# Antibody replacements at the surface of ribosomal protein eL30

Our target is the large ribosomal subunit protein eL30 from Euryarchaeota: MDVNREIKRTVDTGKVILGTNKSINSLKTGNAKMIIYTQNCPKSIKEDILYYSKISSIPILEFGGTSLELGTVCGKPFLVSVMAVMSPGESNILSGGKVYGN

Our starting binder is an antibody Fv: VH: QVQLVQSGAEVKKPGASVKVSCKASGYNIRDESTNWVRQATGQGLEWMGGMYALYGLTGYAQKFQGRVTMTTNTAISTAYMELSSLRSEDTAVYYCVRGIYRDTFSQDDNYFEPWGQGTLVTVSS VL: QSVLTQPPSASGTPGQRVTISCSGSSSNIEINDVSWYQQLPGTAPKLLIYSNNKRPSGVPDRFSGSKSGTSASLAIGGLQSEDEADYYCAADDSSGSSAVVFGGGTRLTVL

Predicted complex (target, then binder):
């Protein structure tokens, strides 16, 4: 899977939330289909994402780059550190995720 | 004081291009997003796109993709918006605005301030 | 046709409380924060409310914002003559070719 291509396709044809707090809130409520977070995400935020992913059984994907690279992939004029996939649209992004834990 | 000052009004013919400038003061234009919003006479606000100069990130509204280019000359603290293949429907006041997009891992902010004074672009034959 | 729907006009008398609605969808207001802008006649817009309900420094506390489901509301208490302006809501739209979307604007008249 070309993760960058599938993220772009998700943004273009699906529905996404961009932003750390909004994305984690969608994870907490069980509404997100997947959470994507950057390599440079702080440990405390990663721990929150992992914890709520386990509780909600929502897959997560660590993006193999920085918030700059993710912002570029999303086609946005701002950095993106954490995003939620609400609908994958025409992408295969959901097959790239993992439910952390047991 | 943080402010944005735009270039003066323009009159253009259909098919031409226009380039509006936006000079920032009171902050480093490189470190913040500059966005462009237009308003046709008696109409509402329409986001055209934005650019984050430090990282060369751009995002354009689909309606303007292929016709708009947003650039920044950080040495003179000036952002530019160029719109090509002008039509009469492009007659509007064009605003530059600083976009506050802060994803600090503890807070998400997404809003516009301050706004430039606006530049009237009139497209007529 | 704006993506976010506002009433085209609103009115009130000095001292009254007025609300301005902003109707969106599950792809914008429901999942993304709302901001509000005041545009006085002949001037550029000015930020009034961000993050649904927060006021920037210098905005009187008689201005307040709220959000519920796919709708947002701006309330103006203790209406004053200087509040006569156009008001716009805005939010990100997360569907397809994601963009910032504005409401069509509401012209507030103070009688």
């Amino acid at each position: 899977m070309d993760v960058n291509r599938e993220i772009k396709r998700t943004v273009d044809t699906g529905k996404v939330i961009l932003g750390t707090n909004k994305s984690i809130n969608s994870l907490k409520t069980g509404n997100a289909k997947m959470i994507i977070y950057t390599q440079n995400c702080p440990k405390s935020i990663k721990e929150d994402i992992l914890y709520y992913s386990k509780i909600s059984s929502i897959p997560i994907l660590e993006f193999g780059g920085t918030s700059l690279e993710l912002g570029t992939v999303c086609g946005k004029p701002f950095l993106v550190s954490v995003m939620a996939v609400m609908s994958p649209g025409e992408s295969n992004i959901l097959s790239g995720g993992k439910v952390y834990g047991n | 004081q943080v402010q944005l000052v735009q270039s003066g009004a323009e009159v253009k013919k259909p098919g031409a291009s226009v380039k509006v400038s936006c000079k920032a003061s009171g902050y480093n234009i490189r470190d913040e997003s500059t966005n462009w919003v237009r308003q046709a006479t008696g109409q509402g606000l329409e986001w055209m796109g934005g650019m984050y100069a430090l990282y060369g990130l751009t995002g354009y509204a689909q309606k303007f993709q292929g016709r708009v280019t947003m650039t920044t000359n950080t040495a003179i603290s000036t952002a530019y918006m160029e719109l090509s293949s002008l039509r009469s429907e492009d007659t509007a006041v064009y605003y530059c605005v600083r976009g506050i997009y802060r994803d600090t891992f503890s807070q998400d902010d997404n809003y516009f301030e301050p706004w430039g004074q606006g530049t009237l672009v009139t497209v007529s034959s | 046709q704006s993506v976010l729907t506002q009433p085209p006009s609103a009115s009130g008398t000095p001292g009254q409380r007025v609300t301005i609605s902003c109707s969106g969808s599950s792809s914008n207001i429901e999942i993304n924060d709302v901001s509000w802008y005041q545009q006085l006649p002949g001037t550029a817009p000015k930020l009034l409310i961000y993050s649904n309900n927060k006021r920037p420094s210098g905005v009187p506390d008689r201005f307040s914002g709220s959000k519920s489901g796919t709708s947002a509301s701006l309330a103006i208490g203790g209406l004053q003559s200087e509040d006569e302006a156009d008001y716009y809501c805005a939010a990100d739209d997360s569907s397809g070719s994601s963009a910032v979307v504005f409401g069509g604007g509401t012209r507030l008249t103070v009688l």

On the target, the site includes a strand at K15, V16 and I17, a helix beginning at T20, N21 and K22, and two largely nonpolar patches, one at P42 and I45, the other around L68, P77, F78 and L79. I call binder residues heavy or light, and unlabelled residues belong to the target. Numbering runs sequentially along each chain and follows no antibody scheme. Every structure and every verdict on binding here comes from computation, with no experiment behind it. Each variant is built on the best design so far, the incumbent, and compared with it.

1. We begin with heavy D103N. The aspartate rests against G19 and T20, hydrogen bonding to the T20 side chain and the backbones of T20 and S81. The replacement is predicted to be neutral, so the start remains the incumbent. Asparagine bonds to the backbones of T20 and L79, suggesting that an uncharged polar group can serve here.

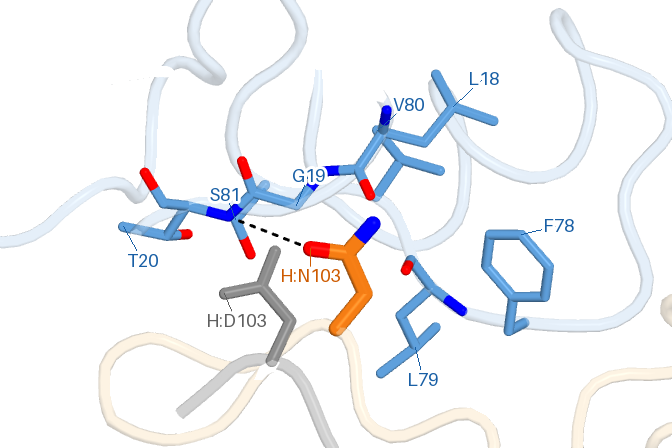
Heavy D103N beside G19, T20, L79 and S81, with the old side chain gray, the new one orange and target residues blue. Here and below, any dashes link polar atoms that lie close in one sampled model; only those that persist from model to model count as bonds in the text.

2. Next come heavy S106E and heavy Q107E. The serine's backbone bonds to N21, which the glutamine only grazes. This variant ranks about the same and is set aside. Both glutamates merely brush N21, while light D33 gains a salt bridge to K22, perhaps offsetting the lost bond.

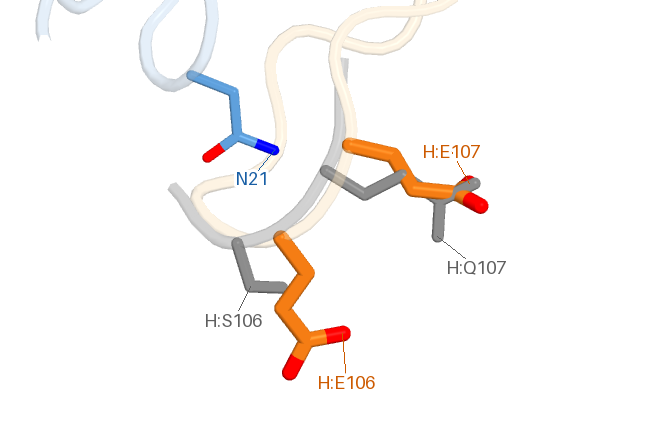
Heavy S106E and heavy Q107E near N21.

3. Light S95T adds a methyl group to a serine that just reaches G14. The predicted effect is positive, and we keep it. Threonine makes only glancing contact with V11 and G14, which explains little. Elsewhere, heavy D103 shifts its packing from T20 to S81 and heavy F105 meets V82, so the benefit may be indirect.

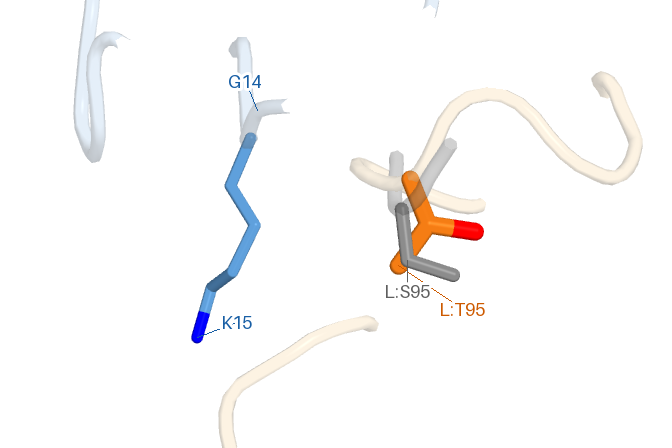
Light S95T beside G14 and K15.

4. Now take light S26D with light N32L. In the incumbent, the serine skims K15, and the asparagine skims I17 and K22. The pair ranks better and is carried forward. Aspartate forms a salt bridge with K15, and leucine settles against I17. Both pairings make chemical sense, but we cannot divide the credit.

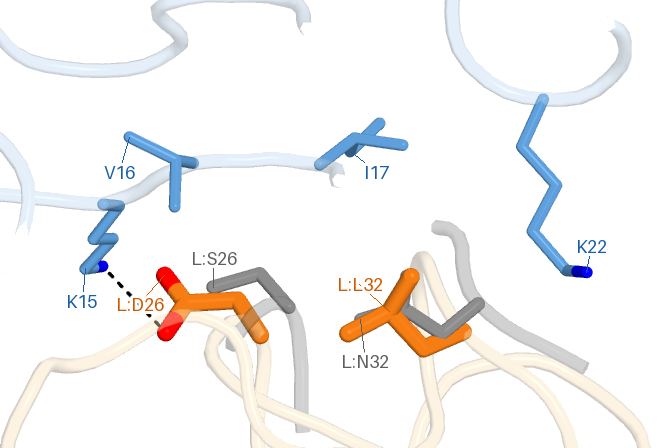
Light S26D and light N32L with K15, I17 and K22.

5. Heavy F105I comes with light L32V. The phenylalanine lies against T20, P42, I45 and S81, and the leucine against I17. The combination is computed to be unfavorable and is dropped. Isoleucine makes only faint contacts, valine has no stable partner, and light D26 loses its salt bridge. Either smaller side chain may simply lack the reach.

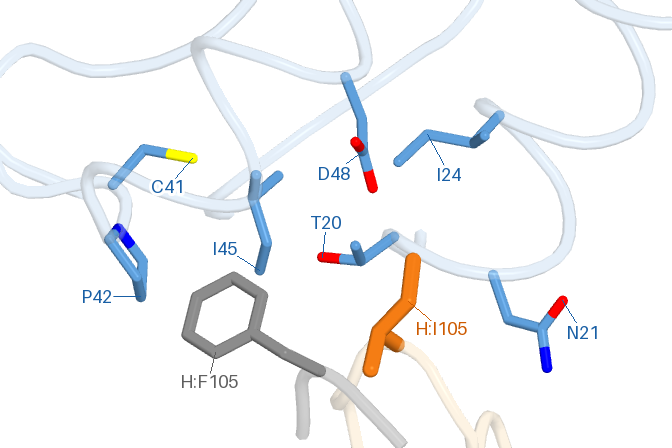
Heavy F105I among T20, N21, P42 and I45.

6. Light T95E puts a charge where threonine brushes V11, G14 and K76. It ranks worse, and threonine stays. Glutamate does form a salt bridge with K15, but light S94 loses its packing there, and the backbone bond between light G96 and V11 disappears. The new ion pair probably costs the loop more than it returns.

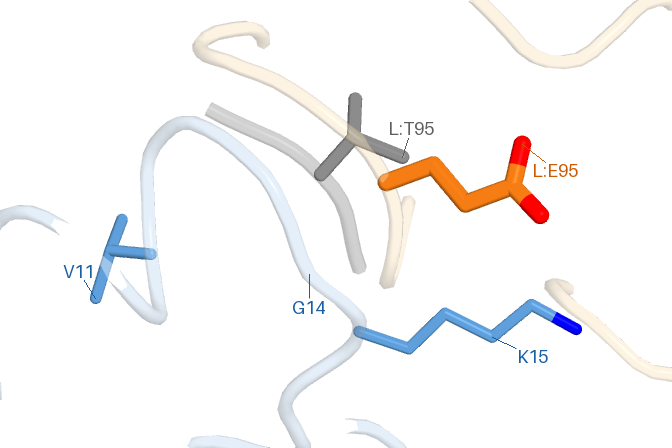
Light T95E near V11, G14 and K15.

7. Heavy L57W enlarges a leucine nestled among L68, T72, P77 and F78. The predicted effect is strongly negative, so the incumbent stands. Tryptophan reaches G71 but gives up F78, and hydrogen bonds from heavy S33 to P77 and light G96 to V11 are lost. The bulky ring likely disturbs how both chains sit.

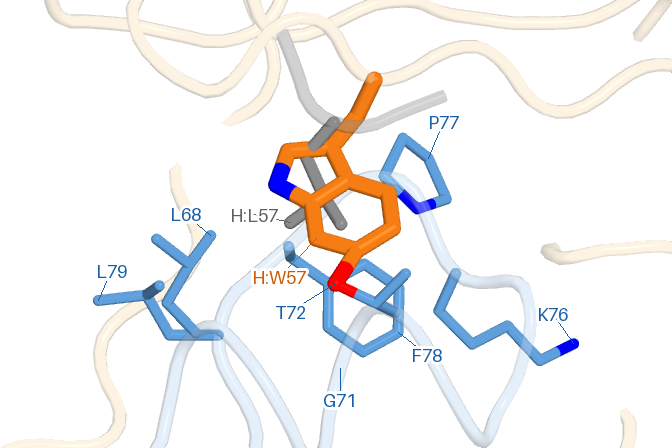
Heavy L57W amid L68, G71, T72, P77 and F78.

8. Consider heavy D108R with light G96L. The aspartate bonds to the backbones of T20, N21 and K22, and the glycine to the backbone of V11. This variant ranks far worse and is discarded. Its placement is too uncertain for us to read new contacts. Exposed amides at a helix start generally suit a carboxylate better than arginine, but losing the flexible glycine could also matter.

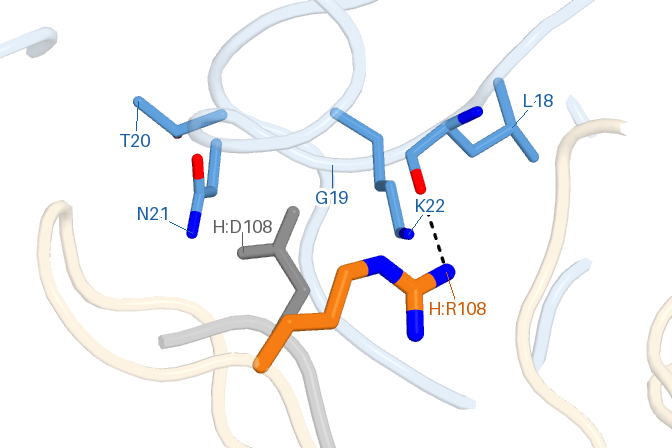
Heavy D108R beside G19, T20, N21 and K22.

9. Light L32Y exchanges the leucine on I17 for an aromatic ring. It is predicted to be deleterious, and we retain leucine. Tyrosine contacts I17 and K22 and bonds to the L18 backbone, yet heavy D108 loses hydrogen bonds with K22. The ring may be gaining its contacts at that aspartate's expense.

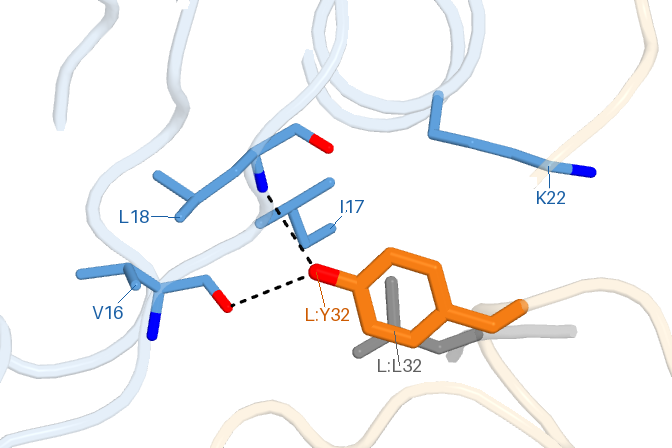
Light L32Y with I17, L18 and K22.

10. Heavy T58E alters a threonine at the fringe of G75, K76 and P77. The replacement is computed to be favorable and joins the incumbent. Glutamate remains just as peripheral, so direct contacts do not explain the gain. Longer-range attraction to K76 is one possibility.

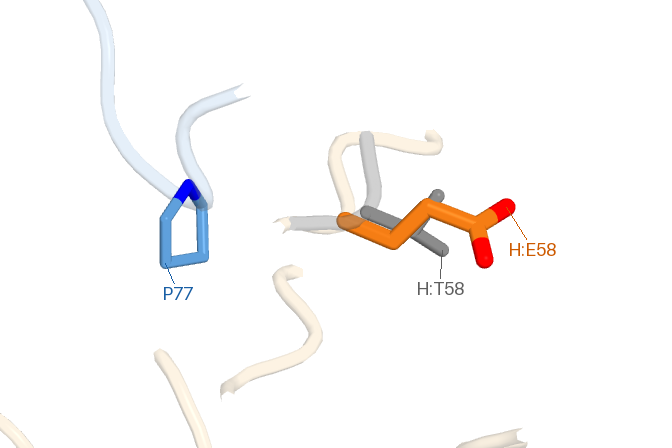
Heavy T58E near P77.

11. Heavy G50L and light G96I give side chains to two glycines, the first grazing P77, the second bonded to the V11 backbone. The predicted effect is strongly negative, and neither is kept. Leucine presses on P77 and the isoleucine backbone bonds to K76 instead, while the binder shifts and heavy L57 leaves T72. One or both positions probably lack room.

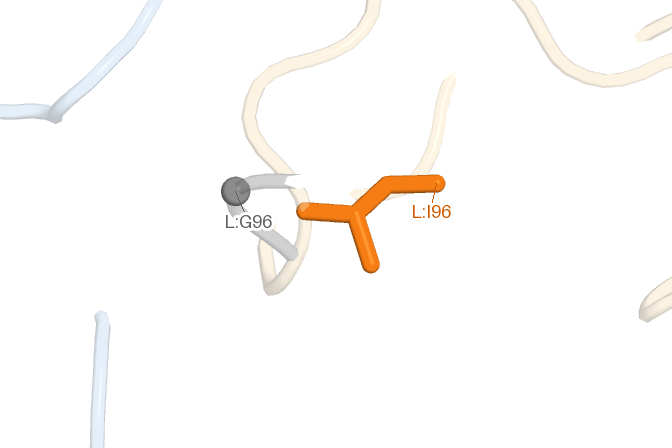
Light G96I, with the old binder superimposed on the new pose and no target residue near enough to draw.

12. We turn to heavy Y55G and light D33S. The tyrosine covers L68 and L79, and the aspartate forms a salt bridge with K22. The variant ranks far worse, leaving the incumbent in place. Glycine hardly reaches L68, and serine offers K22 a hydrogen bond in place of a charge. Lost nonpolar burial and lost charge pairing could each contribute, even though light D92 now pairs with K22.

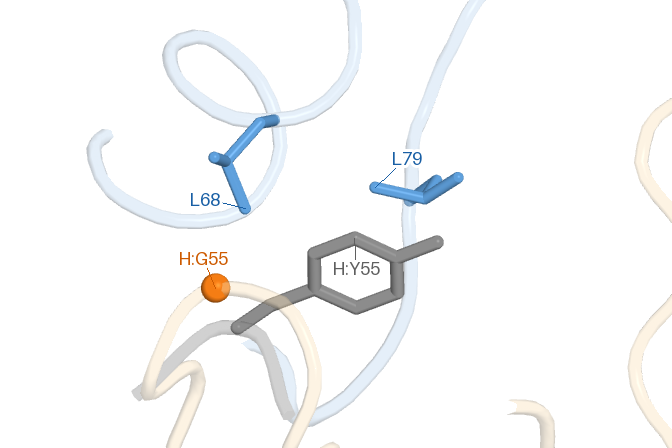
Heavy Y55G beside L68 and L79.

13. Light S94A removes the hydroxyl from a serine whose backbone bonds to that of V16. This is predicted to be beneficial, and we adopt it. Alanine preserves the bond and adds packing against K15. The hydroxyl seems dispensable, with a methyl group fitting better beside the lysine.

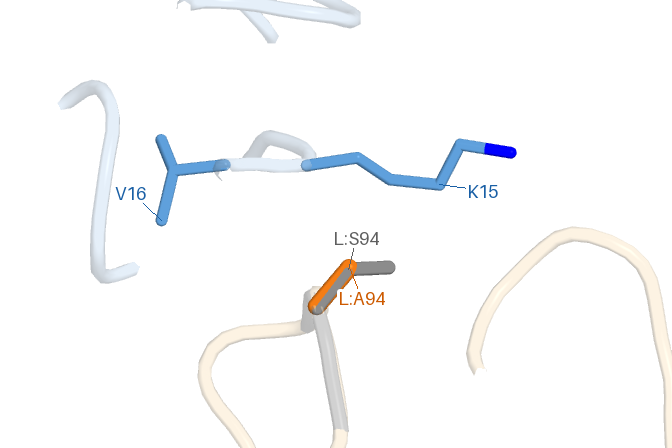
Light S94A next to K15 and V16.

14. Here heavy Y52H accompanies heavy Q107E. The tyrosine leans on P77, and the glutamine lightly touches N21. The pair ranks better and becomes the incumbent. Histidine only skims P77 and glutamate only skims N21, but heavy F105 gains packing on T20 and S81, which may help. Heavy Q107E also appears in the neutral second variant, though with another partner and background, so neither replacement is isolated.

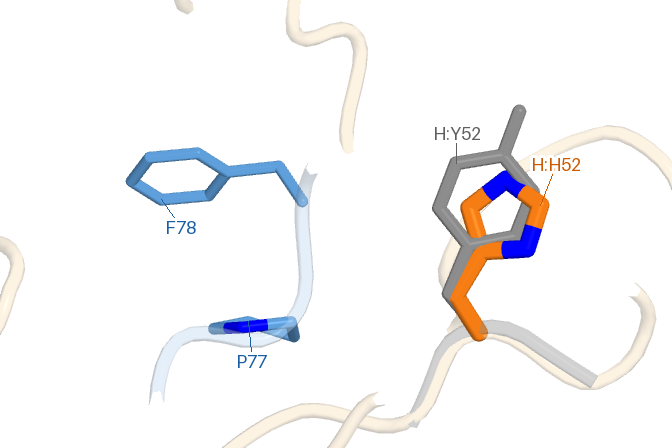
Heavy Y52H near P77 and F78.

15. Heavy G59L is paired with heavy Y101T. The glycine borders G75, K76 and P77, while the tyrosine rests on F78. The result is computed to be highly unfavorable, and both are rejected. Leucine meets P77 and threonine still meets F78, but heavy L57 loses G71 and L79. Crowding near that leucine, or the missing aromatic ring, may be responsible.

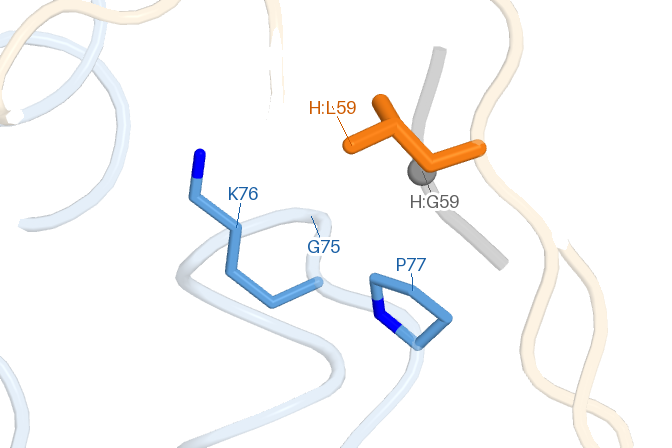
Heavy G59L alongside G75, K76 and P77.

16. Now we combine heavy L57V and heavy Y101M. The leucine spans L68, G71, T72, P77, F78 and L79, and the tyrosine contacts F78. This is predicted to be strongly deleterious, so the incumbent holds. Valine retains only P77, while methionine still reaches F78. The shrunken contact is a plausible cause, although the tyrosine ring is again gone too.

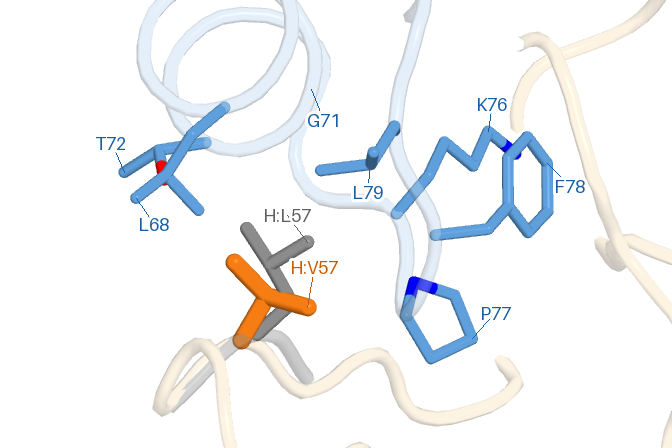
Heavy L57V among L68, T72, P77, F78 and L79.

17. Light L32E introduces an acid where leucine lies against I17 and K22. It ranks worse and is not kept. Glutamate and light D92 both form salt bridges with K22, but the I17 packing goes, as does the salt bridge from heavy D108. The variant appears to trade a useful nonpolar contact for competition over a lysine that already has partners.

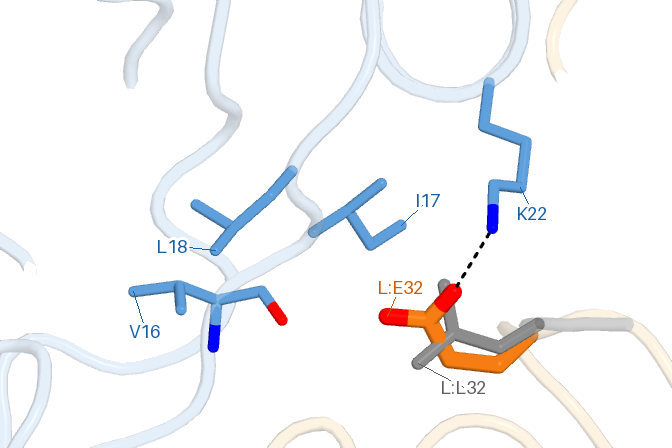
Light L32E beside I17 and K22.

The best design overall is variant 14, which ranks far better than the start and has a confidently predicted interface. It carries heavy Y52H, T58E and Q107E, together with light S26D, N32L, S94A and S95T.

Here is its sequence: VH: QVQLVQSGAEVKKPGASVKVSCKASGYNIRDESTNWVRQATGQGLEWMGGMHALYGLEGYAQKFQGRVTMTTNTAISTAYMELSSLRSEDTAVYYCVRGIYRDTFSEDDNYFEPWGQGTLVTVSS VL: QSVLTQPPSASGTPGQRVTISCSGSDSNIEILDVSWYQQLPGTAPKLLIYSNNKRPSGVPDRFSGSKSGTSASLAIGGLQSEDEADYYCAADDATGSSAVVFGGGTRLTVL

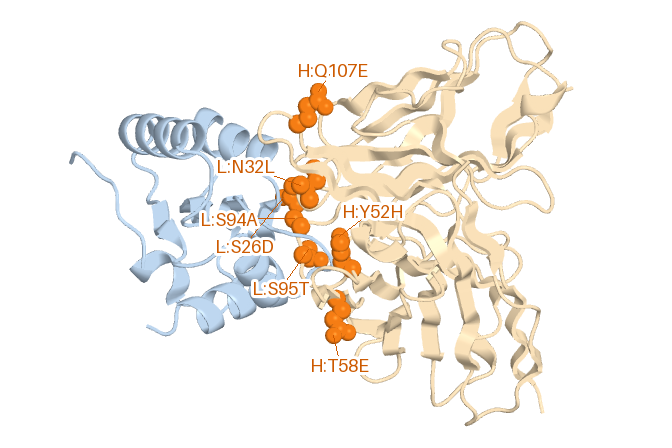
The final complex, with the target pale blue, the binder pale orange and side chains that differ from the start as orange spheres.

So what does eL30 want from a binder? On the patch around L68 and F78, the predictions favor leucine at heavy 57, flanked by tyrosines at heavy 55 and 101. Over P42 and I45, they favor phenylalanine at heavy 105. At the helix start, they favor aspartate at heavy 108 and accept aspartate or asparagine at heavy 103. The lysines K15 and K22 pair with acids at light 26 and 33, and I17 with leucine at light 32. Alanine at light 94 and glycine at light 96 supply backbone bonds to V16 and V11, with threonine preferred between them. Many of these preferences rest on paired replacements and remain tentative.

The predictions argue against overfilling heavy 57, trimming the large nonpolar side chains at heavy 55, 57, 101 and 105, and putting bulk on the interface glycines. They also discourage adding a salt bridge or hydrogen bond that displaces the backbone bonds and packing already around it.